# Mutating a minibinder against a DUF1330 protein

The target is a DUF1330 domain-containing protein from Pseudomonadota. The binding site spans a helical surface and the neighboring strands and loops, which a 77-residue minibinder meets with its second and third helices and the loop between them.

Target sequence: MKGYWIILGSAVTDTEAQQEYGRLWGPIAEQYGAKLKVLDPAALVESHTSTRALAVEFDSYAQAKACYADPAYAEAKAMALRAYRREVLIIEGDLG

Starting binder: SHKAAVANLKRRGKAAVRLAERLKRLGNPKAEGFIAYVKFLLRALEEAVARGYRDLDEFEMLISQAEQSLAKEEAKQ

The predicted pose of the binder on its target:
């Protein structure tokens, strides 16, 4: 079983914040072994505000939760929230 | 073609990593984060290709953003 962040997001409206998120996210992803799990483009069936769905894969549910709670991620999260609106859930599963 | 677009993105991502590595050697404090981030994107691109997903728009956007950020950092040297 793996851990996942499922992220539903709007279009990016602050490109500089998105770029800064990437810079902060990169080392965090490396530390936690996080991978982008590419979803079927049709996976987001409907939403009032979101146009994108992403899955971030971790080796375990515990790692997914630990990464989100890490103070280093709090800084990256602030940039993501400036860049676009998002909703995040953390689940256990296996997307293959 | 899709194959050419994938190859183009891989080539640009690898070049961005090399630029970021040069900036790291010059002491740029943001370089290491960009190295890790572009490598993350390249792994995700490989996964997308392996799964047969053909829409590369998000990868184009993200790699282009990384290229722009690294060019700004290079201009500061």
């Amino acid at each position: 079983m793996k851990g996942y962040w499922i992220i539903l997001g709007s279009a990016v409206t602050d490109t500089e914040a998105q770029q800064e998120y990437g810079r902060l996210w990169g080392p965090i992803a490396e530390q936690y072994g996080a991978k982008l799990k590419v979803l079927d483009p049709a996976a987001l069936v409907e939403s009032h505000t979101s146009t994108r769905a992403l899955a971030v894969e971790f080796d375990s549910y515990a790692q997914a939760k630990a990464c989100y709670a890490d103070p280093a991620y709090a800084e990256a999260k602030a940039m993501a929230l400036r860049a676009y609106r998002r909703e995040v859930l953390i689940i256990e599963g296996d997307l293959g | 073609s899709h194959k050419a677009a994938v190859a183009n993105l891989k080539r640009r991502g690898k070049a961005a990593v090399r630029l970021a590595e040069r900036l790291k050697r010059l002491g740029n404090p943001k370089a290491e984060g960009f190295i890790a981030y572009v490598k993350f994107l390249l792994r995700a691109l490989e996964e997308a290709v392996a799964r047969g997903y053909r829409d590369l728009d998000e990868f184009e956007m993200l790699i282009s953003q990384a290229e722009q950020s690294l060019a700004k950092e290079e201009a500061k040297q």

Every structure here is computed, and every gain, loss or lack of change is an estimate rather than a measurement. Each mutant is built on and compared with the template, meaning the best design so far.

## Y37N+E58I

This pair leaves predicted affinity about the same, so the starting design remains the template. Binder Tyr37, in helix 2, lies against target Gly22 and Trp25, while asparagine reaches only Gly22. In helix 3, binder Glu58 trades its salt bridge to target Arg52 for isoleucine packing against Arg52 and Leu54. Binder Tyr53 also loses target Pro41, and binder Gln65 loses a backbone hydrogen bond with target Gln19. The new nonpolar packing may offset these losses, but the pair cannot separate the effects.

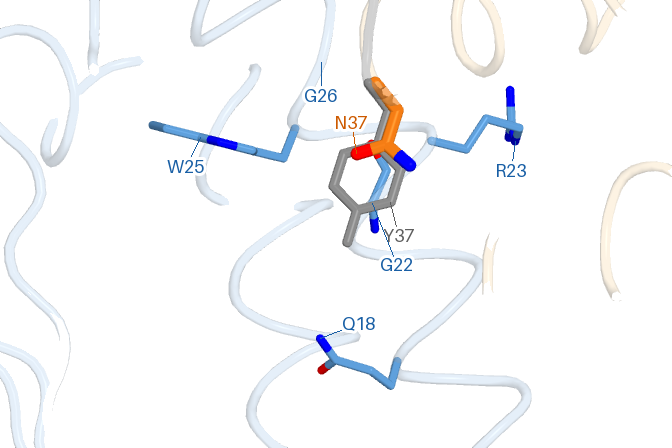
Y37N near target Gly22 and Trp25, with the old side chain gray, the new one orange and target residues blue. In every panel, a dashed line is a polar contact in that particular model; the text goes by what most predictions agree on, which may be fewer bonds.

## A44L

Predicted affinity falls sharply with A44L, and the mutation is dropped. Binder Ala44, in helix 2, rests against Leu36 on a target strand. With leucine there, the model cannot place the binder reliably, so there are no new contacts to read. The likely explanation is that a methyl group fits this space and a much larger side chain holds the surfaces apart.

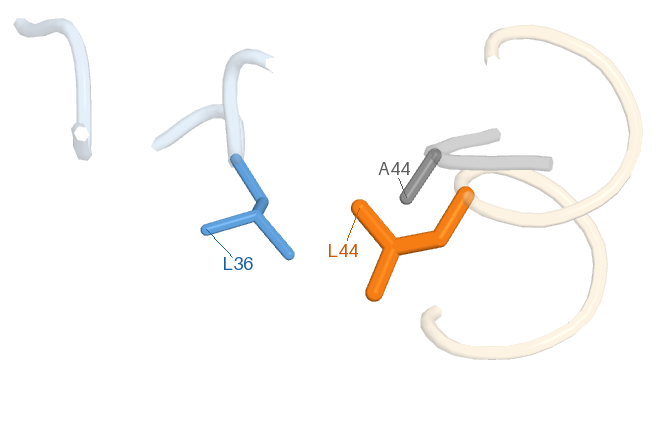
A44L beside target Leu36.

## Y37S

Y37S is a far poorer predicted binder, so tyrosine stays. Serine still touches target Gly22 but no longer reaches Trp25. Glycine leaves an open patch on a helix, and an aromatic ring can cover it while meeting the tryptophan a turn away. Serine is probably too small for that job. Asparagine lost the same contact without a net penalty, though it came with E58I.

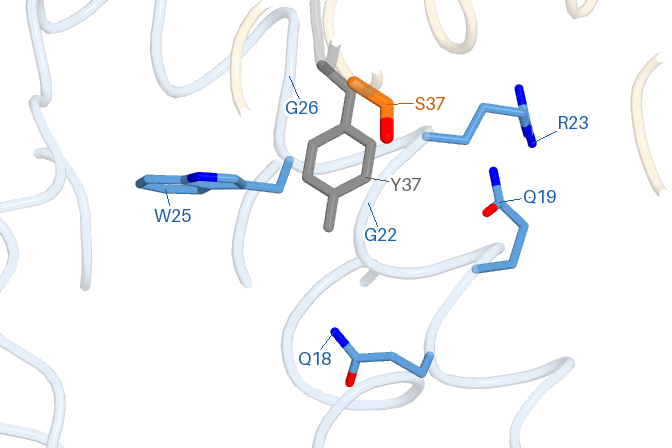
Y37S with target Gly22, Trp25 and their neighbors.

## E47D

E47D is predicted to improve binding and becomes the template. Binder Glu47, in helix 2, forms a salt bridge with target Lys37. Aspartate, one methylene shorter, keeps the bridge and also nestles against the lysine. Nearby, binder Arg51 gains a hydrogen bond to the backbone of target Val38, while binder Ala48 loses touch with that valine. The shorter acid seems to allow a better fit along the strand without sacrificing the charge pair.

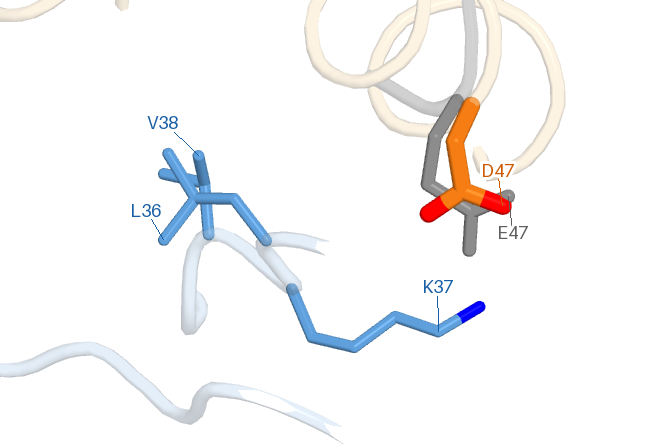
E47D alongside target Leu36, Lys37 and Val38.

## F34Y+Q65S

Predicted binding is essentially unchanged by F34Y+Q65S, and neither is kept. At binder position 34 in helix 2, tyrosine lies against target Arg23 as phenylalanine did. In helix 3, Ser65 only grazes target Thr15, Gln18 and Gln19, where glutamine made firmer contact and a backbone hydrogen bond. Target Gln19 also swaps a hydrogen bond from binder Ser69 for one from binder Lys72, which may cushion the loss.

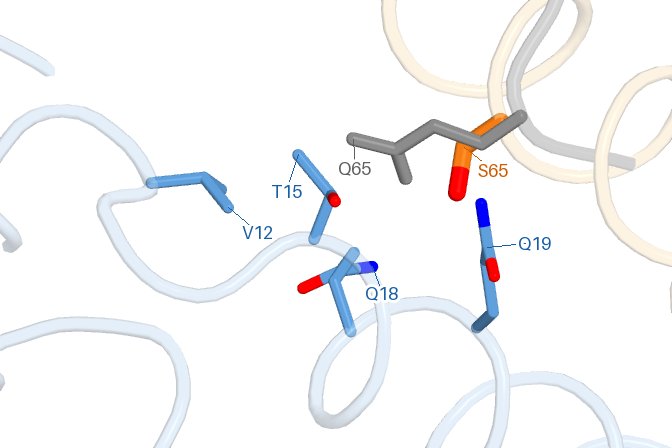
Q65S with target Val12, Thr15, Gln18 and Gln19.

## Y37L

By the model, Y37L is much less likely to bind, and the template stands. Leucine retains the contact with target Gly22 but loses Trp25, and binder Met61 comes away from target Val12. Hydrophobicity alone appears insufficient at position 37, perhaps because a branched side chain lacks the reach and flat face of a ring.

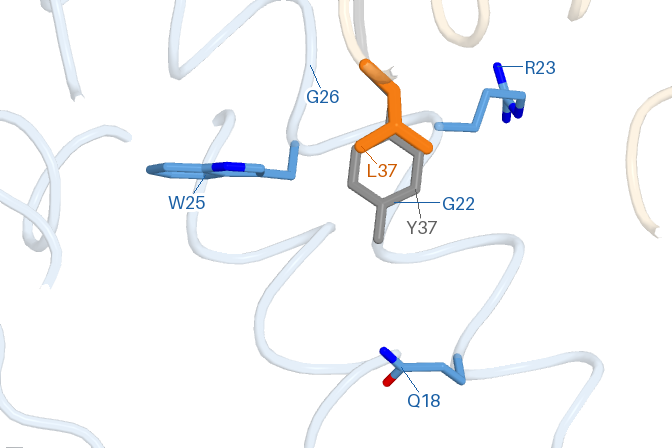
Y37L near target Gly22, Trp25 and Gly26.

## S69A

Predicted affinity rises with S69A, which joins E47D in the template. Binder Ser69, in helix 3, both touches and hydrogen-bonds to target Gln19. Alanine keeps only the packing, and binder Gln65 stops packing against that same glutamine. These contact losses do not explain the gain. Alanine's stronger helix preference may contribute, and an exposed hydrogen bond is often worth little because water competes for it.

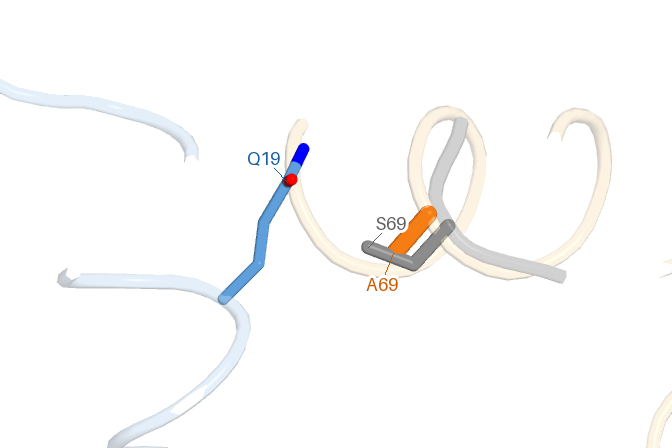
S69A next to target Gln19.

## K30A+F34W

K30A+F34W makes no appreciable difference to predicted affinity and is not carried forward. Binder Lys30 and Phe34, both in helix 2, lie against target Arg23. Alanine nearly gives up that contact, whereas tryptophan keeps it and extends to target Gln19. Binder Tyr37 also picks up target Gly26, and binder Tyr53 gains contact with target Pro41 and a hydrogen bond to the Leu39 backbone. Additional contacts do not necessarily make a better design.

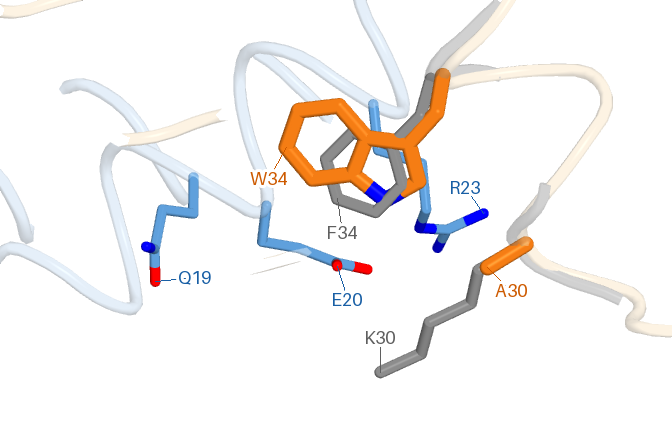
K30A+F34W with target Gln19, Glu20 and Arg23.

## A36L+Y53L

The A36L+Y53L mutant is a better predicted binder, and both mutations enter the template. In helix 2, binder Ala36 covers target Gly26 and Pro27, and leucine extends that coverage to Glu30. In the binder's loop, Leu53 touches target Val38 and Asp40 just as tyrosine did.

Elsewhere, binder Arg43 gains a salt bridge to target Glu30, binder Glu58 meets target Val38, and binder Leu62 meets target Gln18. The benefit may come from a closer fit across the site, and neither mutation can take the credit alone.

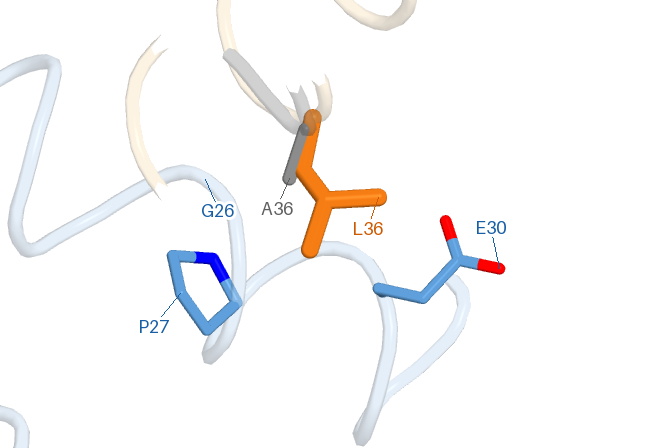
A36L beside target Gly26, Pro27 and Glu30.

## Q65F

With Q65F, predicted affinity holds about level, so the template keeps glutamine. Phenylalanine preserves this helix 3 position's contacts with target Thr15 and Gln18 and adds Val12. The backbone hydrogen bond with target Gln19 survives too. There seems to be room for a ring here, but little reward for the extra nonpolar surface.

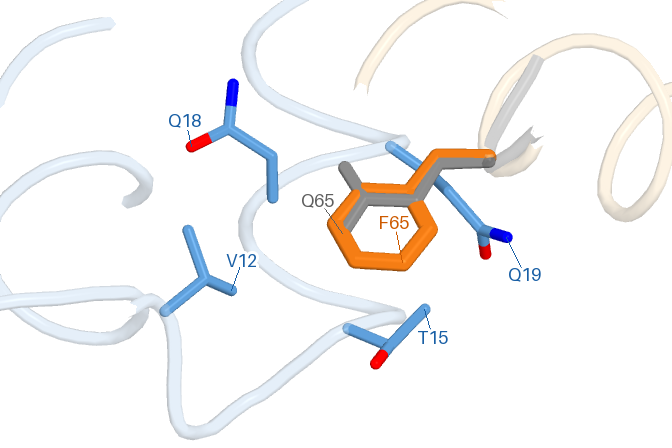
Q65F among target Val12, Thr15, Gln18 and Gln19.

## D47V

D47V is predicted to impair binding and is set aside. Binder Asp47 offers target Lys37 both packing and a salt bridge, while valine makes no lasting contact with the target. Target Val38 loses its backbone hydrogen bond from binder Arg51 and its contacts with binder Leu53 and Glu58. That glutamate instead rests against target Leu39, Pro41 and Arg52. Together with E47D, this suggests that a short acid helps hold the binder in position along the strand.

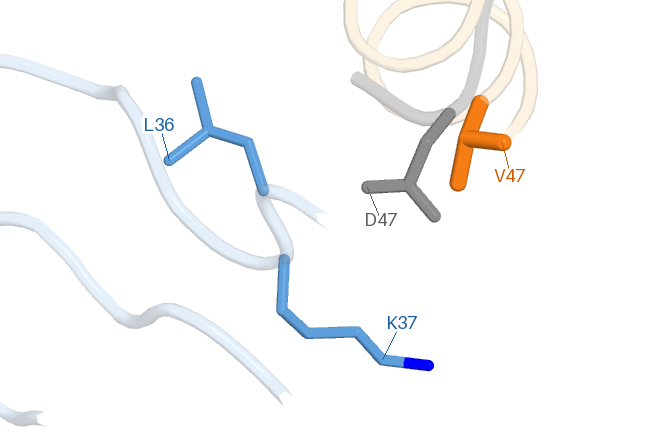
D47V near target Leu36 and Lys37.

## Y37F

Y37F is about as likely to bind as the template, by the model, and tyrosine is retained. Phenylalanine contacts both target Gly22 and Trp25, although binder Leu62 loses target Gln18. The hydroxyl therefore looks dispensable. Among the single mutations at binder position 37, only this one keeps the ring and the Trp25 contact, and only this one avoids a large penalty. The neutral Y37N+E58I result may reflect compensation by Ile58, which is untested alone.

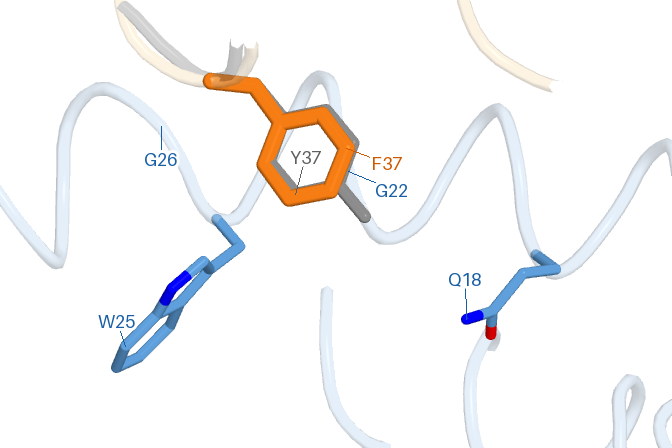
Y37F with target Gln18, Gly22, Trp25 and Gly26.

## A44V+Q68T

Predicted affinity is lower for A44V+Q68T, so both are discarded. Binder Val44 still touches target Leu36, but binder Leu36, Phe40 and Glu58 lose their contacts with target Glu30, Lys35 and Leu54, respectively. In helix 3, binder Gln68 only skims target Thr15 and Gln19, and threonine skims just Gln19. Extra bulk at position 44 may be wedging the interface open, which would agree with A44L, though threonine's weak helix preference could also contribute.

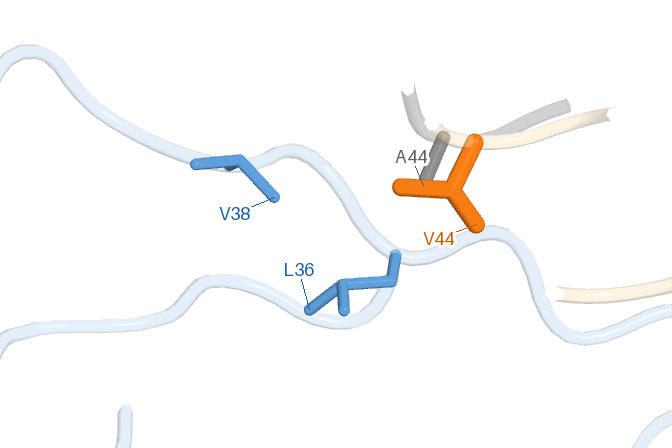
A44V beside target Leu36 and Val38.

## L62S

L62S has a neutral effect on predicted binding, leaving the template as it is. Binder Leu62, in helix 3, leans on target Gln18, whereas serine finds no stable partner on the target. Binder Gln65 shifts its packing from target Gln18 to Gln19, replacing its backbone hydrogen bond with a side-chain one, and binder Lys72 also bonds to Gln19. These flexible polar side chains may rearrange enough to absorb the loss.

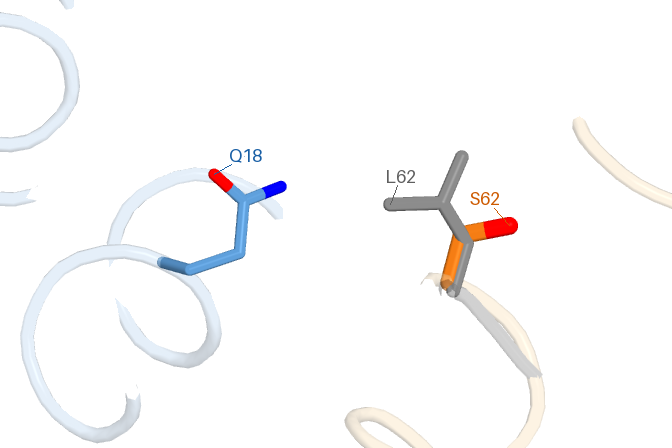
L62S next to target Gln18.

## L62Q+A69L

Combining L62Q+A69L gives a poorer predicted binder, which is not adopted. Binder Gln62 hydrogen-bonds to target Gln18 in place of leucine's packing, and binder Leu69 touches target Gln19 as alanine did. The contacts offer no clear cause. Since position 62 tolerates polar serine, bulk at 69 is a reasonable suspect, but glutamine could carry its own cost.

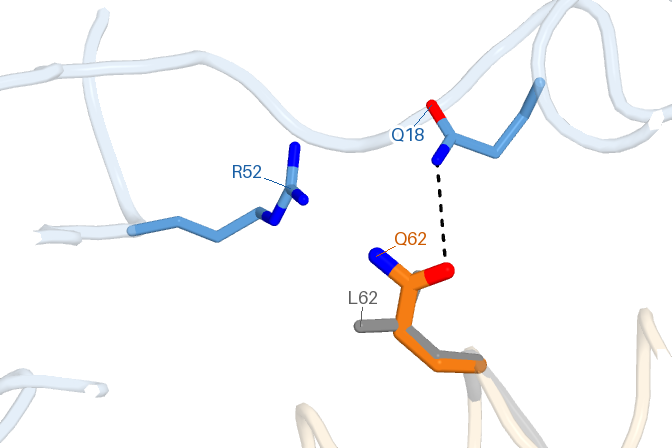
L62Q with target Gln18 and Arg52.

## L36Q

Predicted affinity barely moves with L36Q, and the template keeps leucine. Glutamine at this helix 2 position still covers target Gly26 and Pro27 but loses Glu30. That particular contact seems unnecessary, which cautions against using it to explain the gain from A36L+Y53L.

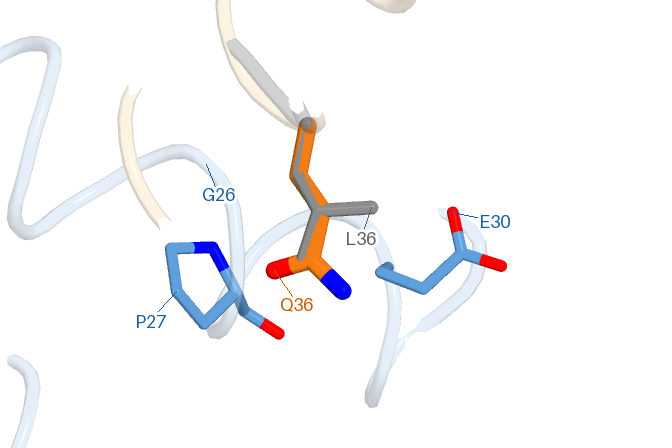
L36Q near target Gly26, Pro27 and Glu30.

## The final design: A36L+E47D+Y53L+S69A

The best design overall is the template carrying A36L+E47D+Y53L+S69A. It is a far better predicted binder than the start, and its interface is modelled with confidence.

Final binder: SHKAAVANLKRRGKAAVRLAERLKRLGNPKAEGFILYVKFLLRALEDAVARGLRDLDEFEMLISQAEQALAKEEAKQ

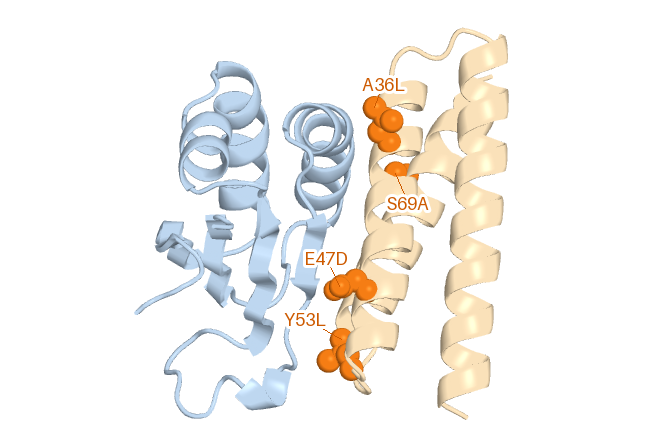
The whole final complex, with the target pale blue, the binder pale orange and side chains that differ from the start as orange spheres.

## What this target wants from a binder

The predictions are most demanding along binder helix 2. They favor an aromatic ring at 37, tyrosine or phenylalanine, against target Gly22 and Trp25. They also favor a small alanine at 44 against target Leu36, and an acid at 47, preferably aspartate, paired with target Lys37. Binder Phe40 bridges the target's helix and strand, and binder Arg43 pairs with target Glu30, although neither position is varied here.

Beyond that core, the model prefers alanine to serine at binder position 69 and favors leucines at 36 and 53 as a pair, with glutamine doing about as well at 36. Binder positions 30, 34, 58, 62 and 65 each accept changes with little net effect, some only tested in combination.

The changes to avoid, on these predictions, are serine or leucine at 37, added bulk at 44, valine in place of the acid at 47, and the L62Q+A69L combination.